# Side-chain replacements in a minibinder against a bacterial UspA domain protein

An arginine, set in a loop between a valine and a glycine, was the landmark of the site addressed on the target, a bacterial UspA domain protein. The site also took in a second, longer loop and a helix bearing a leucine among glutamates. A script made replacements in a 75-residue minibinder, and each trial was built on and compared with the best design so far, termed the reference. All structures and binding outcomes described here came from computation, and none was measured.

Target sequence: MKILVGYERSKEGKHVMDIAIKHAKAWDGKIFLATSLFGGVEMEKDELEKAEKILKEAKETLDAEGIECETHVLVRGLEPGEDLVSFAKEKEVDEIIIGVKSKSKVGKLLFGSNAQFVILNAPCPVMTVKKQ

Starting binder sequence: GYEELREVIKEVLEKFPAFRSIKAKGNKFKIDYEDSKGRIDYFIVEVNGNKVKVTFKSPEPEEMIKAVLRVLPKN

Structure prediction before any mutation:
Amino acid sequence: MKILVGYERSKEGKHVMDIAIKHAKAWDGKIFLATSLFGGVEMEKDELEKAEKILKEAKETLDAEGIECETHVLVRGLEPGEDLVSFAKEKEVDEIIIGVKSKSKVGKLLFGSNAQFVILNAPCPVMTVKKQ
Amino acid sequence: GYEELREVIKEVLEKFPAFRSIKAKGNKFKIDYEDSKGRIDYFIVEVNGNKVKVTFKSPEPEEMIKAVLRVLPKN
């Protein structure tokens, strides 16, 4: 069982991680922790190192739970949704887990463009975890 | 200064077989590399204080871009 976690550079990552741990334990699964940095957008000089540190710390939590884990900071010039879908195809993952924050208008449920892209284009089931 | 940064970037990138050249114009660094089809392509790194912008159109230079980002001076 291979689980891809779209680890956003936000505080919501903990809730997504808790669900990913639950699924990995249930299926004796391996977790890929991925975060996407894309070009053409101005970012802090230390953004790569911050992302690597965040994923390393998350990996330490998974290691302590006895869960096999790989970390991946993606710098491929792709939007985050495209990056996750492309990575999921490359690694042949069985599930993608992402956090979502609905943007509600009266009578409609809206997702951010990256979450929408993953839901519509993923090569496997997508578990969405509502932001806390 | 930026000339010193250009040399640091060049030194790091020379370790990549695909690297071809680096040109600096002020705070902008244009890095030419050979892509998987044998063509010359490039990416641009622009440094503004504590910020950086990377302009590229291909995932191929991913590891070179990471190497550049790691050597940028931090606050």

In the starting model, the binder's fourth strand and the loop before it followed the longer target loop, making backbone hydrogen bonds with target G40, M43 and K45. Binder F56, P59 and E62 gathered around the landmark arginine, target R76. Along the binder's second helix, K66, L69 and R70 enclosed target L48, while binder R70 and K74 formed salt bridges with target E52 and E49, respectively.

## Trial 1: G49Y, N50H and E62S

With G49Y, N50H and E62S, predicted affinity decreased sharply. Binder G49 and N50 had hydrogen-bonded through their backbones to target K45, and binder E62 had engaged the backbone of target V75 and the charge of R76. The variant could not be placed reliably on the target. Serine probably lacked the reach and charge of glutamate, but losing the glycine may also have strained the loop.

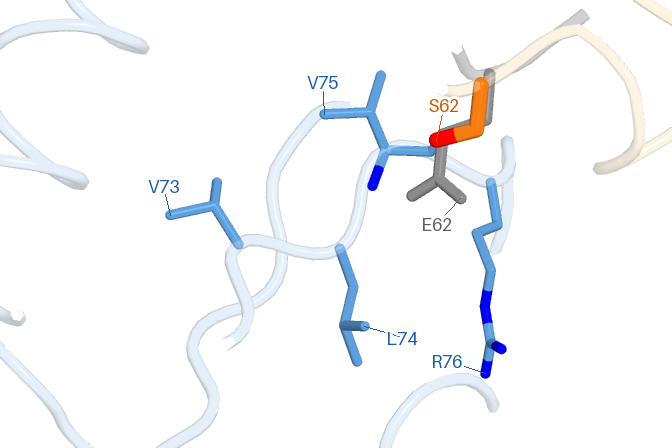
Binder E62S is shown near target V73, L74, V75 and R76, with the old side chain in gray, the new one in orange and target residues in blue. Only one of the repeated predictions is pictured each time, with dashes for its possible hydrogen bonds; only those that persist from model to model count as bonds in the text.

## Trial 2: P59V, E62D and R70P

The variant carrying P59V, E62D and R70P was predicted to bind far more weakly. In the reference, binder P59 and E62 met target R76, and binder R70 met target L48 and E52; no dependable model of the new complex emerged. Proline removed a positive charge and may have disrupted the second helix, while aspartate shortened the acidic side chain. Their effects could not be separated.

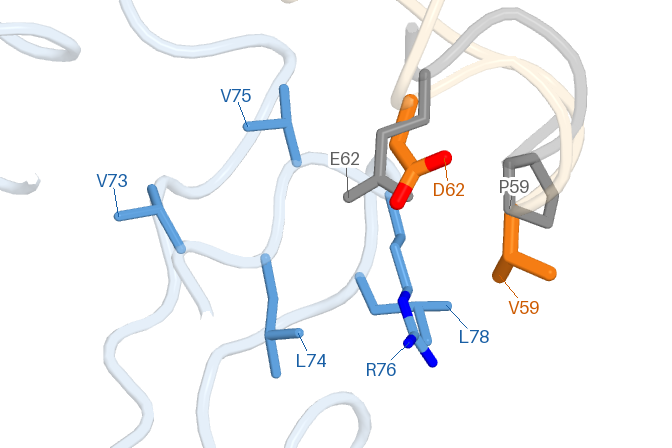
Binder E62D and P59V are shown with target V73, L74, V75, R76 and L78.

## Trial 3: P59R

P59R left predicted affinity essentially unchanged and was not kept. Like the proline, the new loop arginine lay against target R76, and it added a hydrogen bond to target S86 and a salt bridge with E90. Repulsion between the neighbouring arginines may have cancelled those gains.

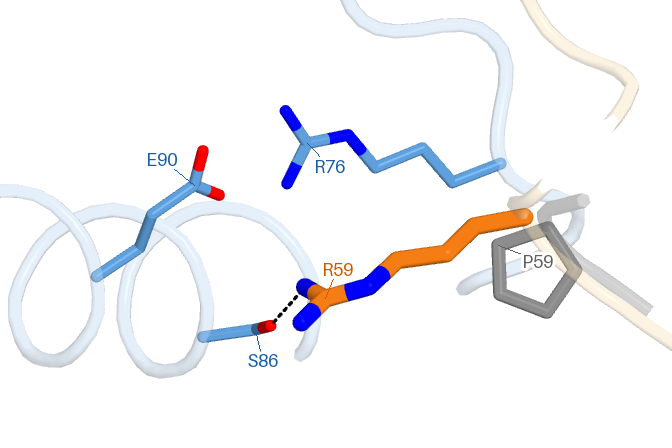
Binder P59R is shown with target R76, S86 and E90.

## Trial 4: K51H, E62G and K74W

Together, K51H, E62G and K74W were predicted to diminish binding greatly. The original binder residues had formed salt bridges with target E44, R76 and E49, respectively, and the variant's position on the target was uncertain. Loss of charge pairing across the interface was a plausible cause. Every replacement of E62 had now accompanied a large decrease, although none had been made alone.

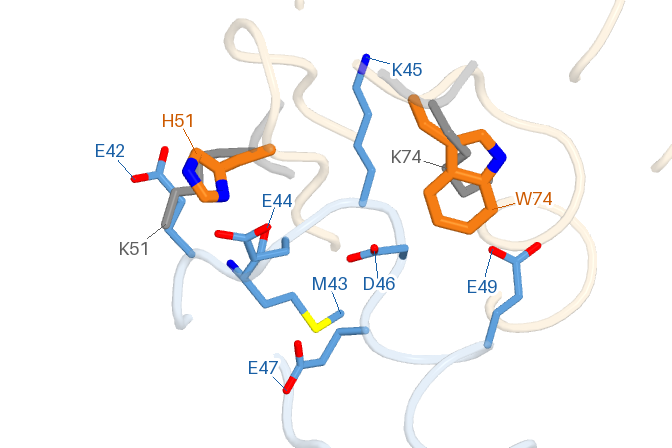
Binder K74W and K51H, laid onto the earlier design's pose, are shown with target E42 through E47 and E49.

## Trial 5: P73A

Predicted affinity increased with P73A, and this variant became the reference. The proline, near the end of the binder's second helix, had made a backbone hydrogen bond to target K45, whereas alanine rested against target D46 and E49. Binder V52 lost contact with target K45, and binder K74 with target D46. Alanine favours helices and restores a backbone amide hydrogen, so a more regular helix end may have outweighed those losses.

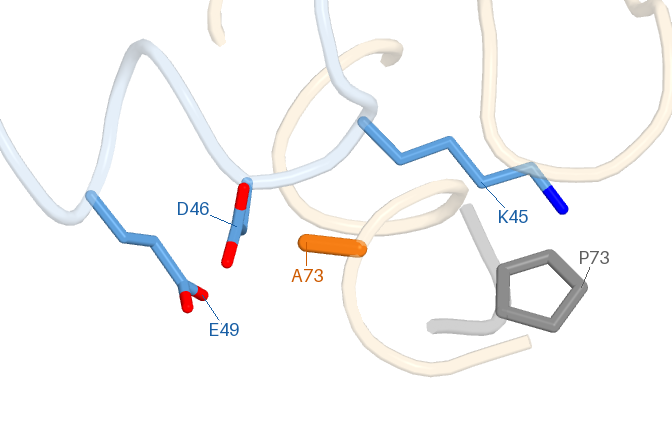
P73A is shown with target K45, D46 and E49, the old binder having been laid onto the new pose.

## Trial 6: V52M, K53R and L69P

Combining V52M, K53R and L69P decreased predicted affinity. On the binder's fourth strand, M52 kept the backbone hydrogen bond with target M43 but lost valine's packing against it. R53 hydrogen-bonded to the backbone of target G40, which lysine had only touched, and lay against V41 and E42, while binder K51 lost its salt bridge with target E44. P69 retained contact with target L48 and added F38, but a proline within the helix may have carried a structural cost.

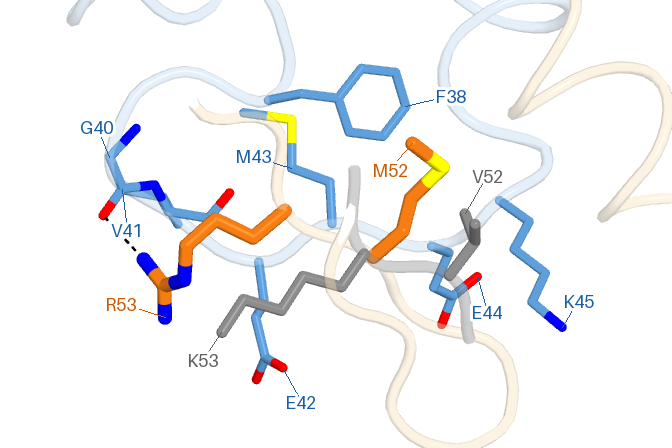
Binder V52M and K53R are shown with target F38 and G40 through K45.

## Trial 7: V8K

V8K made no appreciable difference to predicted binding, and the reference stood. Neither valine nor lysine at this position in the binder's first helix touched the target consistently, which probably explained the indifference.

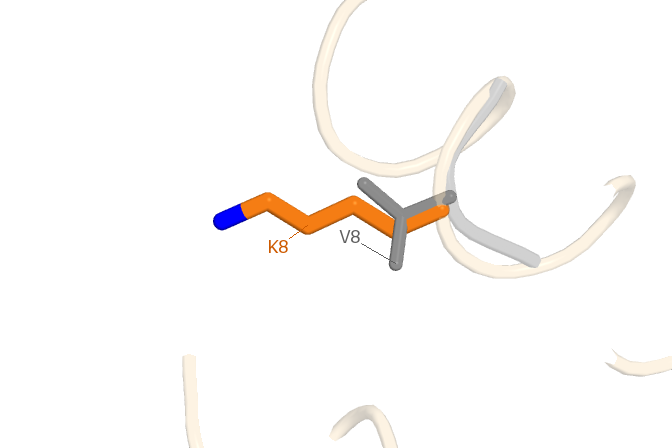
Binder V8K is shown, with no target residue close enough to be drawn.

## Trial 8: K53R, K66M and K74R

A binder with K53R, K66M and K74R was predicted to bind more weakly. Methionine preserved the packing of binder K66 against target L48 and V75 but could not donate its hydrogen bond to the V73 backbone. R53 only grazed the target loop around G40, and R74 brushed target E49 where lysine had formed a salt bridge. The bonds from binder K51 to target E44 and from binder V54 to target G40 also disappeared, suggesting a cumulative loss of polar interactions.

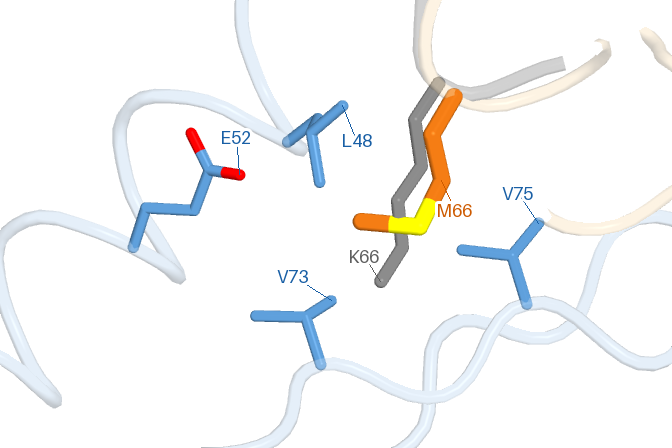
Binder K66M is shown with target L48, E52, V73 and V75.

## Trial 9: N50S

Predicted affinity held steady with N50S, which was not carried forward. Serine in this binder loop reproduced both the asparagine's hydrogen bond to target E44 and its backbone pairing with target K45.

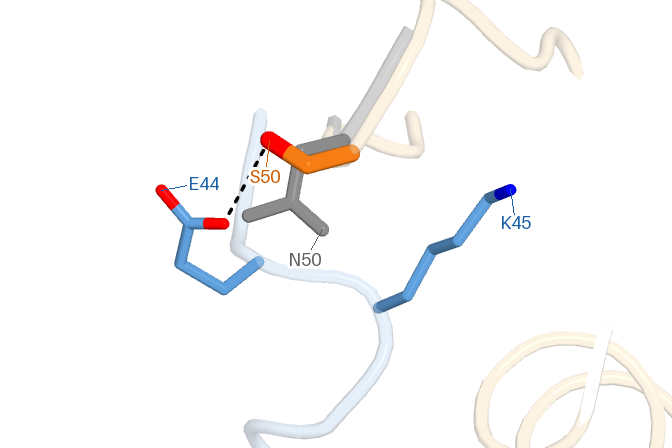
Binder N50S is shown with target E44 and K45.

## Trial 10: N50D

The N50D variant was predicted to bind about as tightly as the reference, which was retained. Aspartate gave up the hydrogen bond to target E44 but kept the backbone pairing with K45, implying that the bond to E44 contributed little.

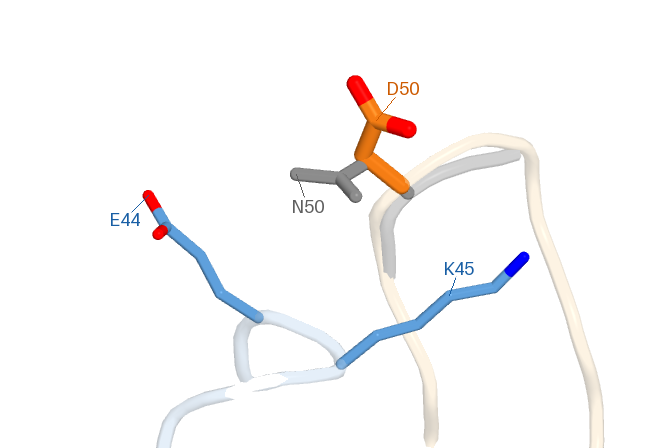
Binder N50D is shown beside target E44 and K45.

## Trial 11: L69K

L69K caused a large decrease in predicted affinity. The leucine, in the binder's second helix, had packed against target L48; with lysine, no trustworthy binding arrangement was found. Because this replacement was made alone, it directly implicated position 69, probably through the cost of placing a charge in a hydrophobic contact.

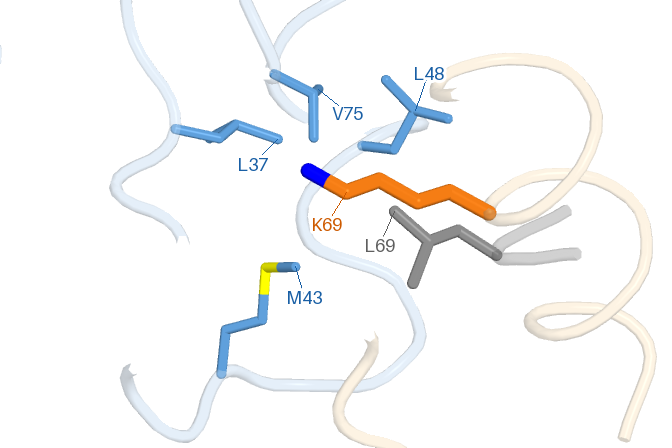
Binder L69K, laid onto the earlier design's pose, is shown with target L37, M43, L48 and V75.

## Trial 12: F56I

F56I was predicted to boost binding and joined P73A in the reference. Isoleucine in this binder loop kept the phenylalanine's contacts with target V75, R76 and G77 but not G39. Binder V52 and L69 now reached target F38, although V52 no longer packed against target M43 and binder V54 lost its backbone bond with target G40. Removing the bulky ring may have let the surfaces settle together more favourably.

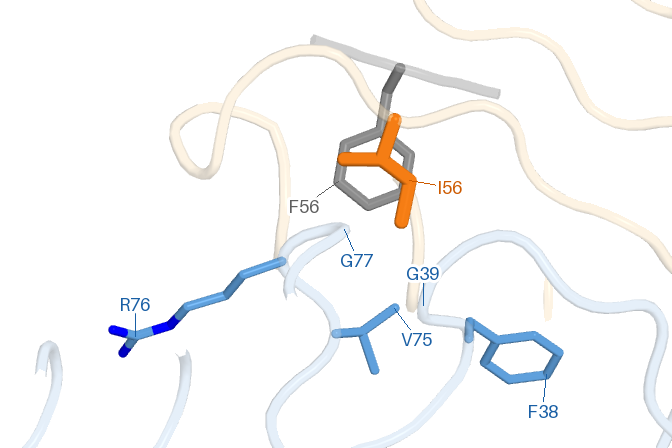
Binder F56I is shown with target F38, G39, V75, R76 and G77.

## Trial 13: I56L, L69M and R70N

Predicted affinity decreased when I56L, L69M and R70N were introduced. L56 kept contact with target R76 and G77 but lost V75, and M69 exchanged target F38 for M43 while staying on L48. The short, neutral N70 scarcely reached target L48 or E52, forfeiting the salt bridge. Binder V52 also left target F38, and renewed contacts from binder K53 and V54 to target G40 apparently did not compensate.

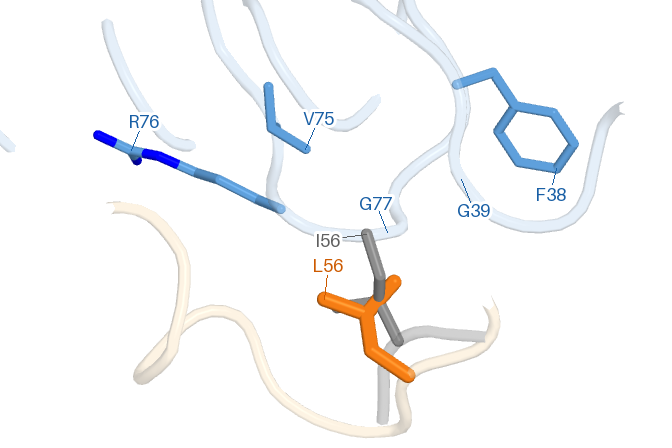
Binder I56L is shown with target F38, G39, V75, R76 and G77.

## Trial 14: N50R

With N50R, predicted binding stayed much the same, so the reference did not change. Arginine lost the hydrogen bond to target E44 and, despite its opposite charge, formed no salt bridge there. The backbone bond with target K45 persisted, again suggesting that this position worked through its main chain.

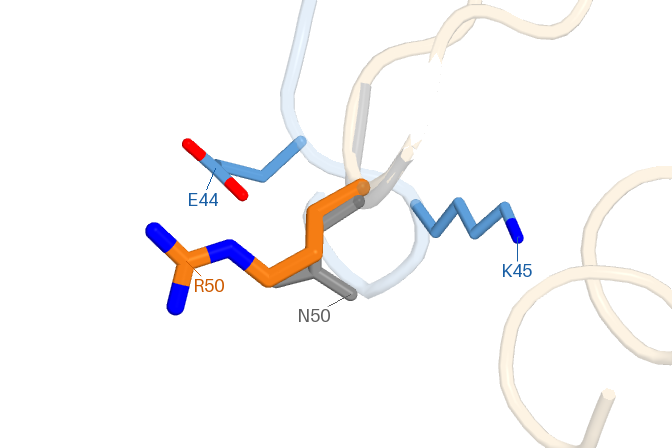
Binder N50R is shown with target E44 and K45.

## Trial 15: N50D

N50D, now made on the reference containing I56, had no evident effect on predicted affinity and was not adopted. As before, the bond to target E44 was lost and the backbone bond with K45 survived. Binder V52 and L69 shifted from target F38 to M43, so these hydrophobic partners appeared roughly interchangeable.

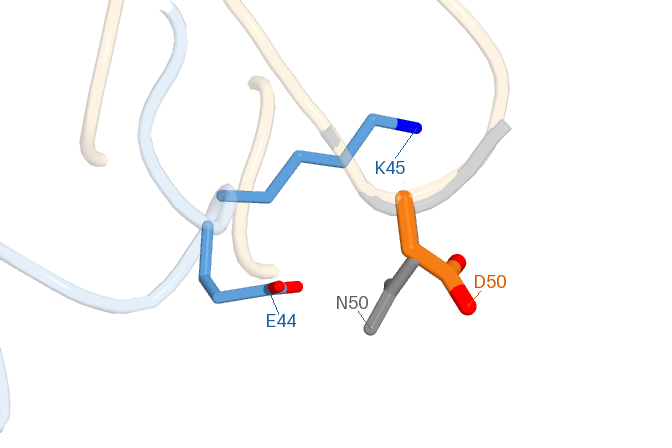
The binder replacement N50D is drawn with target E44 and K45.

## Trial 16: I56L, L69F and A73Y

The combination of I56L, L69F and A73Y was predicted to diminish binding. L56 again lost target V75, and F69 moved from target F38 to M43 while keeping L48. Y73 lay against target K45, D46 and E49, which alanine only skimmed in this reference. Binder V52 traded target F38 for K45, and binder V54 regained its bond with target G40. The lost V75 contact was a possible cause shared with trial 13, although the bulkier helix residues could also have been responsible.

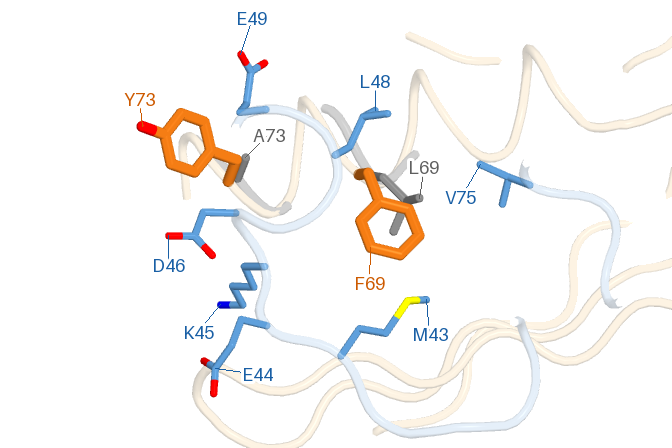
Binder L69F and A73Y are shown with target M43 through D46, L48, E49 and V75.

## Trial 17: A24L, E34L and I56Q

The variant bearing A24L, E34L and I56Q was predicted to bind more tightly and became the reference. Where isoleucine had offered only packing, glutamine hydrogen-bonded to the backbones of target V75 and G77 while resting against R76 and G77. Its amide seemed well suited to the available backbone groups of this loop. Binder V52 moved from target F38 to K45. Positions 24 and 34, in the binder's first and second strands, had no persistent target contact before or after, but might have affected the fold, so the gain could not be assigned to Q56 alone.

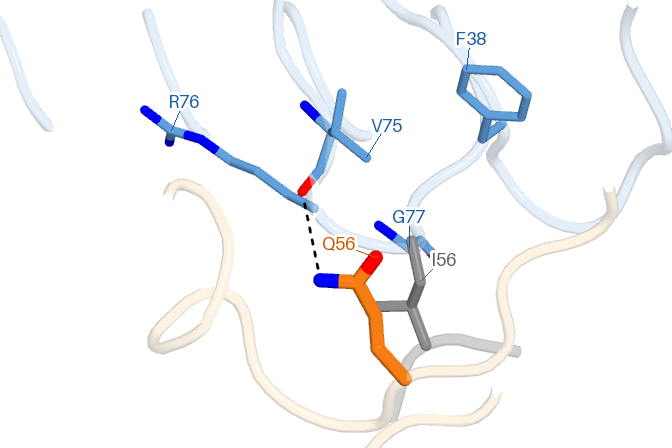
Binder I56Q is shown with target F38, V75, R76 and G77.

## Trial 18: E4S

E4S left predicted affinity about where it was and was not retained. Neither residue at this first-helix position engaged the target steadily. The model lost the salt bridge from binder E62 to target R76 and the contact from binder A73 to target D46, distant changes with no obvious explanation.

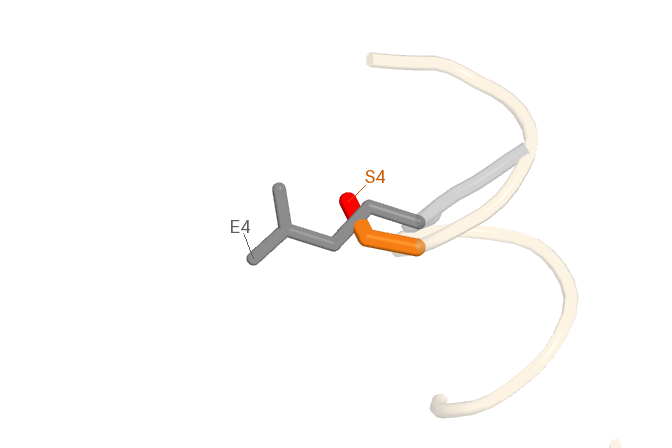
Binder E4S is shown without target residues, none being near enough to draw.

## The final design and the preferences of the target

The best design was that of trial 17, which differed from the start by A24L, E34L, F56Q and P73A. It was predicted to bind far more tightly than the starting binder, and its interface was modelled with confidence.

Final binder sequence: GYEELREVIKEVLEKFPAFRSIKLKGNKFKIDYLDSKGRIDYFIVEVNGNKVKVTQKSPEPEEMIKAVLRVLAKN

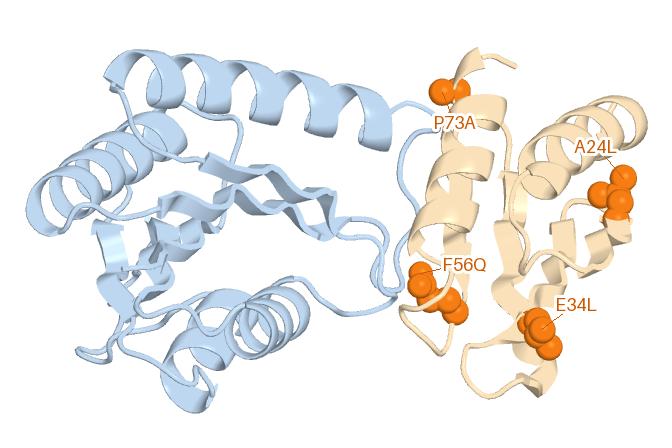
The whole final complex is shown with the target in pale blue, the binder in pale orange and the side chains that differ from the start as orange spheres.

The predictions favoured a binder whose positions 49 to 54 followed the longer target loop, pairing backbones with target M43 and K45, with considerable freedom in the side chain at position 50. Against target L48 and F38, they favoured a hydrophobic residue at binder position 69, where leucine was never bettered. Long, basic side chains flanked it, with binder K66 bonding to the backbone of target V73 and binder R70 pairing with target E52. At binder position 73, alanine was preferred to proline.

Around target R76, the predictions favoured glutamate at binder position 62 and a residue at 56 that stayed engaged with target V75. Isoleucine surpassed phenylalanine there, and the best design used glutamine to bond with the target backbone. The evidence for Q56, E62, K66 and R70 came only from combined replacements. The clearest change to avoid was lysine at position 69; combinations that put proline into the second helix, placed leucine at 56 or removed the polar contacts of E62, K66 or R70 were also predicted to weaken binding.